User: How can an antibody grip a surface where small hydrophobic side chains and exposed backbone lie among charged residues? My target is a helix-turn-helix protein from Actinoplanes.

Target sequence: MITQRPAYDYAALGVAISKARRAAELTVEALGERSGVSRRHLIDIEQGNKKVSAGLLYAIAAGLGIDGGDLFREGYPDSARDS

Starting antibody Fv: VH: QVQLVQSGAEVKKPGSSVKVSCKASGGTFFTPGSSWVRQAPGQGLEWMGWIDAVNGKTNYAQKFQGRVIITADESSNTAYMELNSLKSEDTAVYYCAKNLLFISFKKSKVYGYMLIIWGQGTMVTVSS VL: DIVLTQTPLSLPVSLGDQASISCRSSQSLLGSDGKTYLHWYLQKPGQSPKLLIYKASSRYSGVPDRFSGSGSGTDFTLKISRVEAEDLGVYFCSQSNPNLEFTFGAGTKLELK

The predicted pose of the binder on its target:
């Protein structure tokens, strides 16, 4: 029996990025400048409309001033994230 | 890899001021901010204050309020700590350190931070 | 104001010993997010402090697994399962909360007998 591969939750990641950005009092434009991500691309990421590579996740976390691992965990499936 | 390099040792007279610089190189700038910590000879660590490099907001330890000014220049990737009205008790090694924040994603709030990278220290000696 | 009290202030050991350092906080360090913002730093002789343990029990990158942190609320412990020469120095606990001053304990000097 082939088991289904666990899916990373890019929508949950996008929400986490948006909430962290607001906690840090950054506009989307400011976070984009600090992370090297265009304003449009960051909007898509926050809405959950784009996959995010490990390198891009690291850049966003650095722009937010937080640990990349903490941010990465926010995209875990609900059961792993909430436990 | 990020490194913090501080300005050199200083000898100052009582009543004067000192301004110590801390330049970040080799990686991520002072996002979200930096702290300053001092250590008198043979003594423990004493936090002086923090600056949020994004918005320039400062938070100073009560002991130093009114005497310390912490600033950051994003274009040069450098933070500064200025301590005024120096006394012999201010003789210490002064460290800069890069902050890393802890954020509650659910509540959208900052709840803490840690000092992940430290400069080499700057000895400031205050004597007549 | 939060006061961090470390015991002992001096801890003589032989290499290979297990070491245990205590940090007691005057107030609970449990955040409203359910996490504890208590950290440990090591300052080796002649060096800057370095982060060792964060959020009570998490080892920072590159920290050997012989170091472990535990505790919650007001009582915290740093343990070294087998002391090596490179572990000698002064250990500081610290707490951080953006609504409160960042504070350090007085330090525990780990030194050879």
């Amino acid at each position: 029996m082939i088991t289904q591969r666990p899916a990373y939750d890019y929508a949950a990641l996008g929400v986490a990025i948006s909430k962290a950005r607001r906690a840090a009092e950054l506009t989307v434009e400011a976070l984009g400048e600090r992370s090297g991500v265009s304003r449009r691309h960051l909007i898509d990421i926050e809405q959950g409309n784009k996959k995010v590579s490990a390198g891009l996740l690291y850049a966003i976390a650095a722009g937010l001033g937080i640990d990349g691992g903490d941010l990465f965990r926010e995209g875990y499936p609900d059961s792993a994230r909430d436990s | 890899q990020v490194q913090l390099v501080q300005s050199g040792a200083e000898v100052k007279k009582p009543g004067s001021s000192v301004k110590v610089s801390c330049k970040a190189s080799g990686g991520t700038f002072f996002t979200p901010g930096s702290s300053w910590v001092r250590q008198a000879p043979g003594q423990g660590l004493e936090w002086m204050g923090w600056i949020d490099a994004v918005n320039g907001k400062t938070n100073y330890a009560q002991k130093f309020q009114g005497r310390v000014i912490i600033t950051a220049d994003e274009s040069s990737n450098t933070a500064y700590m200025e301590l005024n009205s120096l006394k012999s008790e201010d003789t210490a090694v002064y460290y800069c350190a890069k902050n890393l924040l802890f954020i509650s994603f659910k509540k959208s709030k900052v709840y803490g931070y840690m000092l992940i990278i430290w400069g080499q220290g700057t000895m400031v000696t205050v004597s007549s | 104001d939060i006061v961090l009290t470390q015991t002992p202030l001096s801890l003589p050991v032989s290499l290979g010993d297990q070491a245990s350092i205590s940090c007691r906080s005057s107030q609970s360090l449990l955040g409203s997010d359910g996490k504890t913002y208590l950290h440990w730093y090591l300052q080796k002789p002649g060096q800057s402090p370095k982060l060792l343990i964060y959020k009570a029990s998490s080892r920072y990158s590159g920290v050997p697994d012989r170091f472990s942190g535990s505790g919650s609320g007001t009582d915290f412990t740093l343990k070294i399962s087998r002391v090596e020469a490179e572990d000698l120095g002064v250990y500081f606990c610290s707490q951080s909360n953006p609504n409160l001053e960042f504070t350090f304990g007085a330090g525990t000097k780990l030194e050879l007998k």

Reply: It has to bury nonpolar surface while leaving polar groups either paired or in water. All structures and binding effects here are inferred by computation, not observed. Numbering runs sequentially along each chain and follows no antibody scheme.

User: Heavy F105 in CDR-H3 lies against target A16, A20, I66, D70, L71 and E74. What does F105G do?

Reply: Predicted binding is greatly reduced, and the mutant has no reliable docked arrangement. Glycine probably leaves empty the largely nonpolar patch that the ring covers.

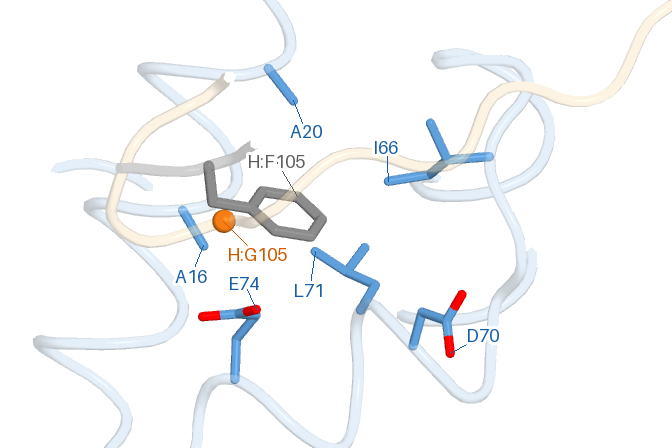
Heavy F105G, with the old side chain gray, the new residue orange, and target A16, A20, I66 and L71 blue. Only one of the repeated predictions is pictured each time, with dashes for its possible hydrogen bonds; the description keeps to bonds found in a majority of the models.

User: Heavy T31 in CDR-H1 hydrogen-bonds to target R34 and touches G63, while heavy S108 in CDR-H3 rests on target K19 and bonds to its backbone. What about T31Q/S108D?

Reply: Predicted affinity decreases sharply, with no trustworthy complex to inspect. Longer or charged side chains may fit poorly here, but neither replacement can be blamed alone.

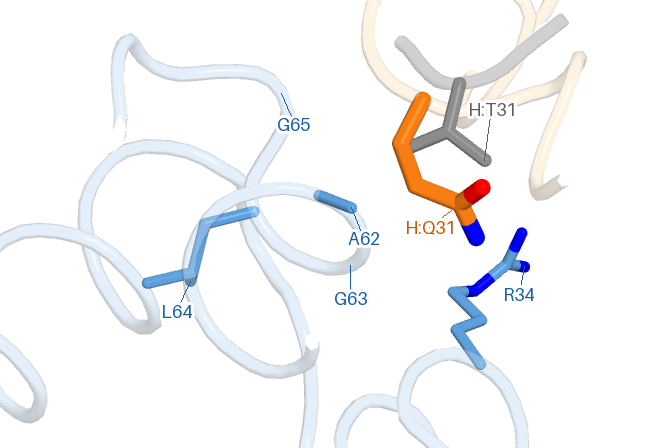
Heavy T31Q beside target R34 and G63.

User: Heavy L100 in CDR-H3 contacts target G65, I66 and D67. Suppose L100T is paired with S108Q, next to target K19?

Reply: The pair is predicted to be strongly deleterious, and its placement is uncertain. Threonine may cover too little surface, glutamine may be too bulky, or both.

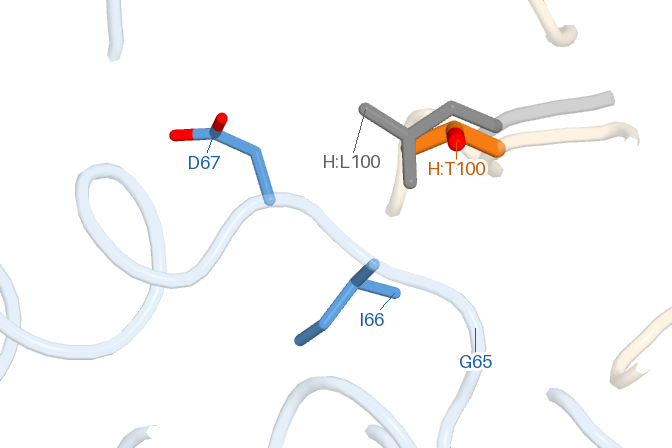
Heavy L100T with target G65, I66 and D67.

User: Heavy V110 in CDR-H3 grazes target A23. How does V110I fare?

Reply: Predicted binding is essentially unchanged, so the starting design remains the current lead. Isoleucine also just brushes A23, suggesting that its extra carbon buries little.

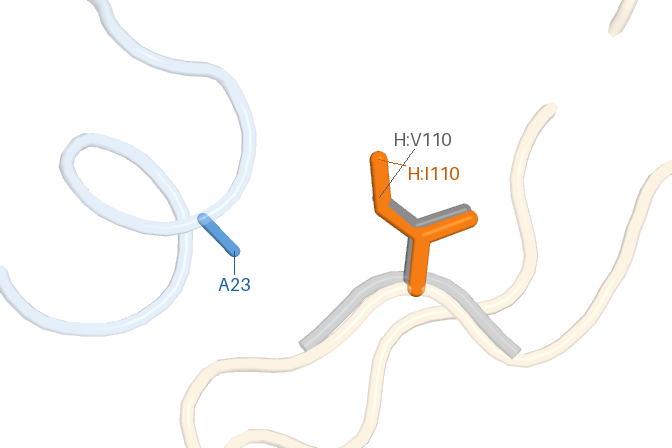
Heavy V110I near target A23.

User: Heavy D52 in CDR-H2 has no consistent target contact. What happens with D52N?

Reply: Predicted affinity increases, and this mutant becomes the current lead. Asparagine lightly touches target A24. Removing a negative charge near that backbone and target E25 may ease the approach.

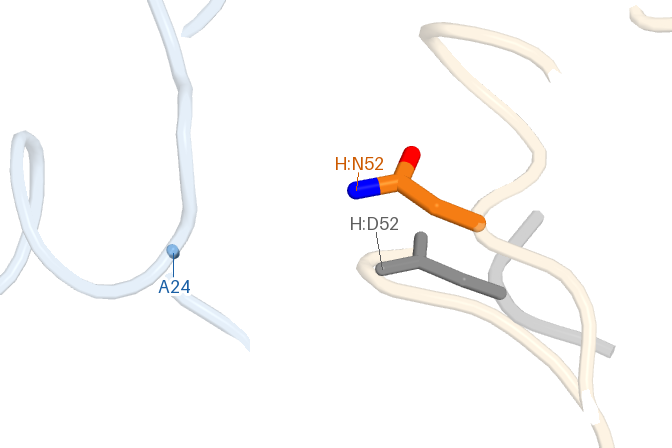
Heavy D52N near target A24.

User: Heavy T31 now bonds to target R34 and contacts G63 and L64, and heavy N55 in CDR-H2 hydrogen-bonds to target E25. What about T31G/N55S?

Reply: The modelled interaction gets stronger, and both replacements are kept. The new residues only skim target G63 and E25, but heavy P32 gains packing against target A24 and L64, and heavy N52 bonds to the A24 backbone. Smaller residues may let the loops settle closer, though their separate roles are unresolved.

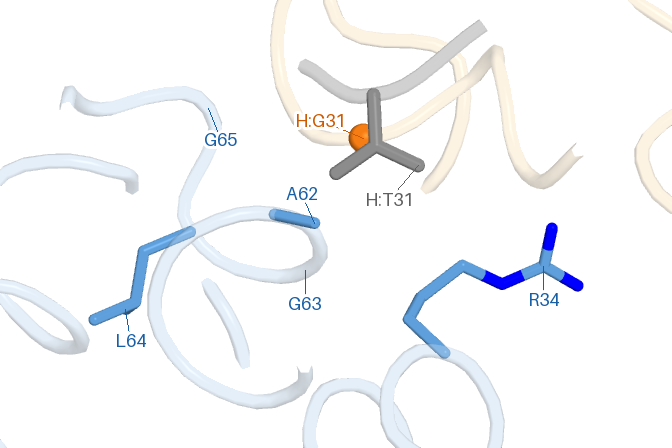
Heavy T31G with target R34, G63 and L64.

User: Heavy K57 in CDR-H2 forms a salt bridge with target E25, and heavy F105 still covers its patch. What does K57R/F105I give?

Reply: Predicted binding is reduced. Arginine keeps the bridge, whereas isoleucine reaches target A16, K19 and E74 but misses A20, I66, D70 and L71. Nearby CDR-H3 contacts with target K19 and A23 also go, although heavy L101 gains target A24. Losing the ring is the likelier cause, but this pair does not isolate it.

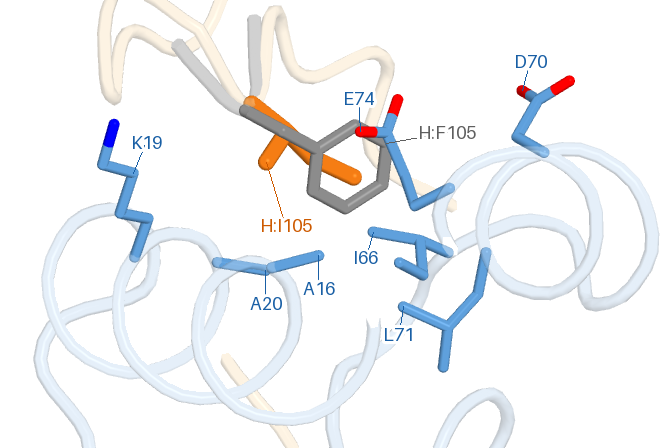
Heavy F105I among target A16, K19, A20, I66, L71 and E74.

User: And heavy F105R alone, given that the ring touches target D70 and E74?

Reply: Predicted affinity decreases greatly, and no convincing complex emerges. Despite those acids, the patch seems to need a broad nonpolar face that arginine cannot supply.

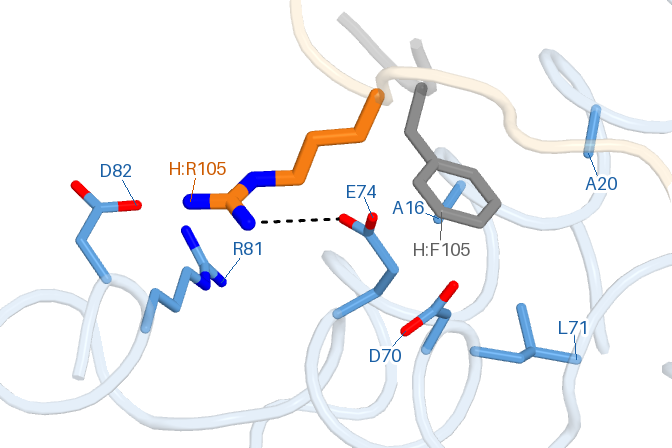
Heavy F105R with target A16, A20, D70, L71 and E74.

User: Heavy V54 in CDR-H2 leans on target L26. What about V54L?

Reply: The modelled interaction gets weaker. Leucine keeps L26 and also reaches target R34, so lost contact is not the explanation. It may crowd the arginine.

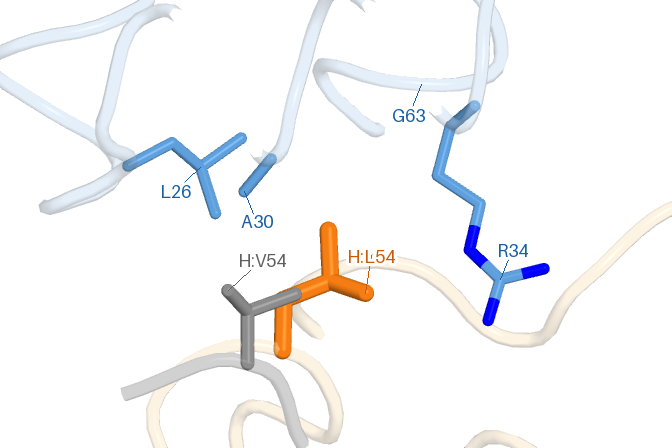
Heavy V54L beside target L26, A30 and R34.

User: Heavy P32 in CDR-H1 nestles against target A24, L64 and G65. How does P32K do?

Reply: It is predicted to be highly deleterious. The antibody shifts, lysine only grazes target R34 and G65, and heavy N52 loses its bond to target A24. A long cation probably suits this spot less than compact, rigid proline.

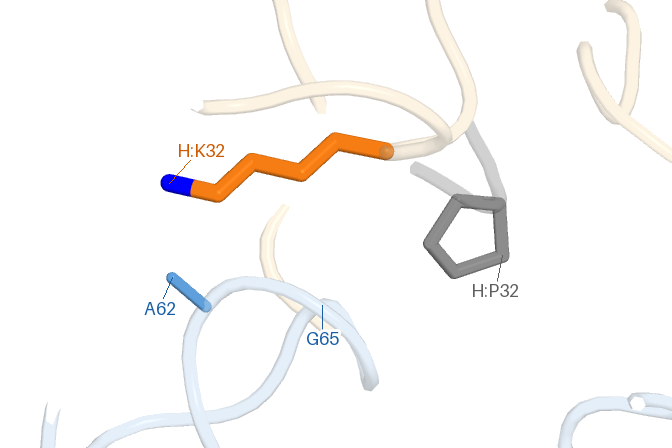
Heavy P32K near target A62 and G65, with the old binder laid onto the new pose.

User: In CDR-H3, heavy L100 touches target G65 and I66, and heavy I103 touches target A20, A23 and I66. What follows from L100Y/I103S?

Reply: Predicted binding is much reduced, leaving no dependable docking. Serine gives up hydrophobic surface and tyrosine may be too large, so either could be responsible.

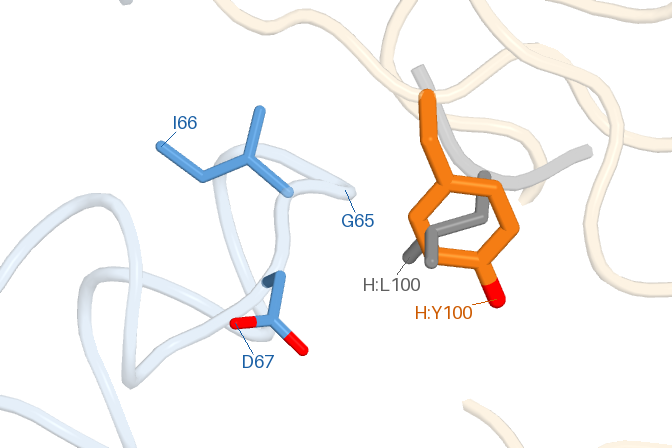
Heavy L100Y with target G65, I66 and D67.

User: Heavy F30 in CDR-H1 makes marginal contact with target R34. What about F30K?

Reply: Predicted binding is improved, making this the current lead. Lysine itself still hardly meets R34. Heavy F29 gains target A62, heavy V54 gains target A30, and heavy N52 bonds to target E25, while heavy P32 loses its packing on target A24, L64 and G65. Loop rearrangement or distant attraction to target E33 might contribute, but the contacts do not settle it.

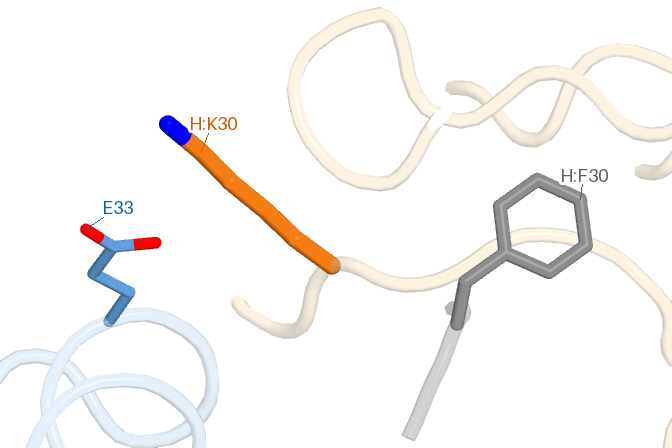
Heavy F30K near target E33, with the old binder laid onto the new pose.

User: With heavy F29 of CDR-H1 on target A62 and heavy F105 on its usual patch, what does F29E/F105N do?

Reply: The modelled interaction gets far weaker. The antibody moves, glutamate scarcely reaches A62, asparagine retains only target E74, and heavy K98 approaches the like-charged target R34. This fits a need for the ring at 105, although F29E may add to the loss.

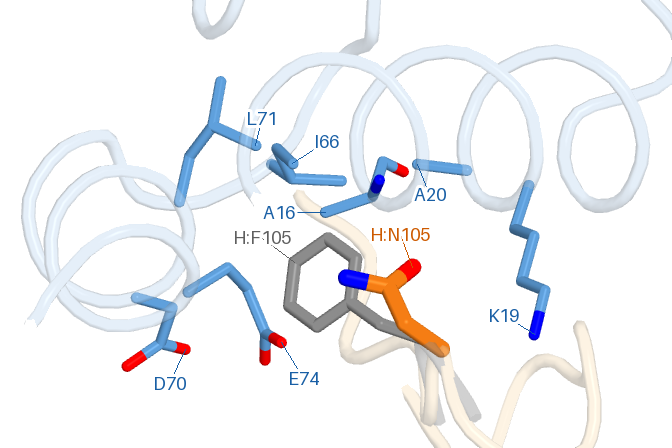
Heavy F105N among target A16, A20, I66, L71 and E74.

User: Heavy K30 brushes target R34, and heavy N52 bonds to target E25 and the A24 backbone. What if K30F/N52D restores the original residues?

Reply: Predicted affinity decreases steeply. Aspartate now forms a salt bridge with target R34, which also bonds to the CDR-H1 backbone. However, heavy framework E74 loses its own bridge to R34 and sits near the like-charged target E33. The aspartate may be competing for the arginine, so a new salt bridge need not be a net gain.

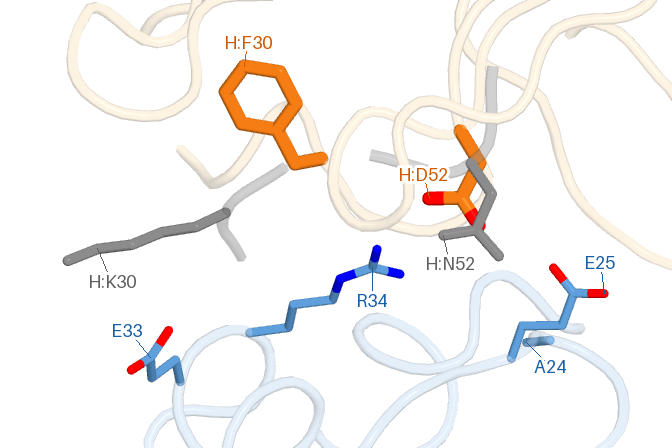
Heavy K30F/N52D with target A24, E25, E33 and R34.

User: Heavy S34 in CDR-H1 has no persistent target contact, and heavy S108 still touches target K19 and bonds to its backbone. What about S34T/S108A?

Reply: The pair is predicted to be beneficial and is carried forward. Threonine stays off the target, and alanine rests on K19 without the hydrogen bond. The backbones of heavy K30 and G31 gain bonds to target R34, and that of K30 to the target A62 backbone. Meanwhile heavy F29, N52 and L100 lose target A62, E25 and G65, respectively. Threonine may reshape CDR-H1, or alanine may suit the nonpolar stem of K19; their effects cannot be separated.

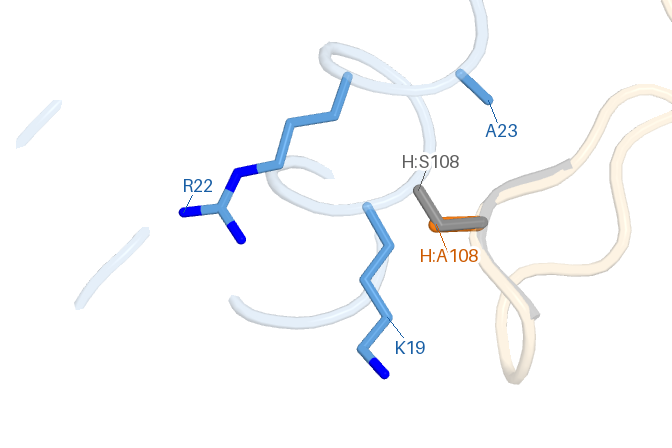
Heavy S108A beside target K19, R22 and A23.

User: Which design is best overall?

Reply: It carries heavy F30K/T31G/S34T/D52N/N55S/S108A, with the light chain unchanged. Its predicted binding is greatly improved over the start, and its interface is confidently modelled.

Final sequence: VH: QVQLVQSGAEVKKPGSSVKVSCKASGGTFKGPGTSWVRQAPGQGLEWMGWINAVSGKTNYAQKFQGRVIITADESSNTAYMELNSLKSEDTAVYYCAKNLLFISFKKAKVYGYMLIIWGQGTMVTVSS VL: DIVLTQTPLSLPVSLGDQASISCRSSQSLLGSDGKTYLHWYLQKPGQSPKLLIYKASSRYSGVPDRFSGSGSGTDFTLKISRVEAEDLGVYFCSQSNPNLEFTFGAGTKLELK

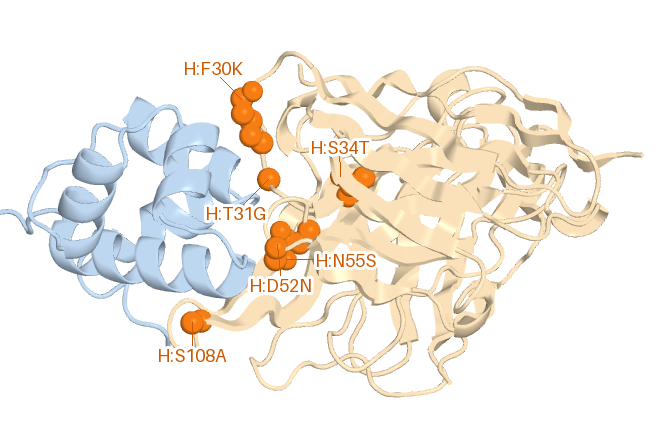
The whole final complex, with the target pale blue, the binder pale orange, and side chains that differ from the start as orange spheres.

User: What does this target want from a binder?

Reply: The predictions favor a hydrophobic CDR-H3 anchored by heavy F105 against target A16, A20, I66 and L71. Heavy L100 and I103 extend that surface, though evidence for them comes only from paired replacements, and the heavy L101 backbone bonds to that of target G65.

Around this core, they favor neutral asparagine at heavy 52 for the target A24 backbone, compact heavy P32 and V54 against target L26, and lysine over phenylalanine at heavy 30. Salt bridges join heavy K57 to target E25 and heavy E74 to target R34. Small residues at heavy 31, 55 and 108 accompany the gains, again only in pairs.

The predictions argue against a tiny, polar or charged residue at heavy 105, an acid at heavy 52, lysine at heavy 32 and the extra bulk of leucine at heavy 54.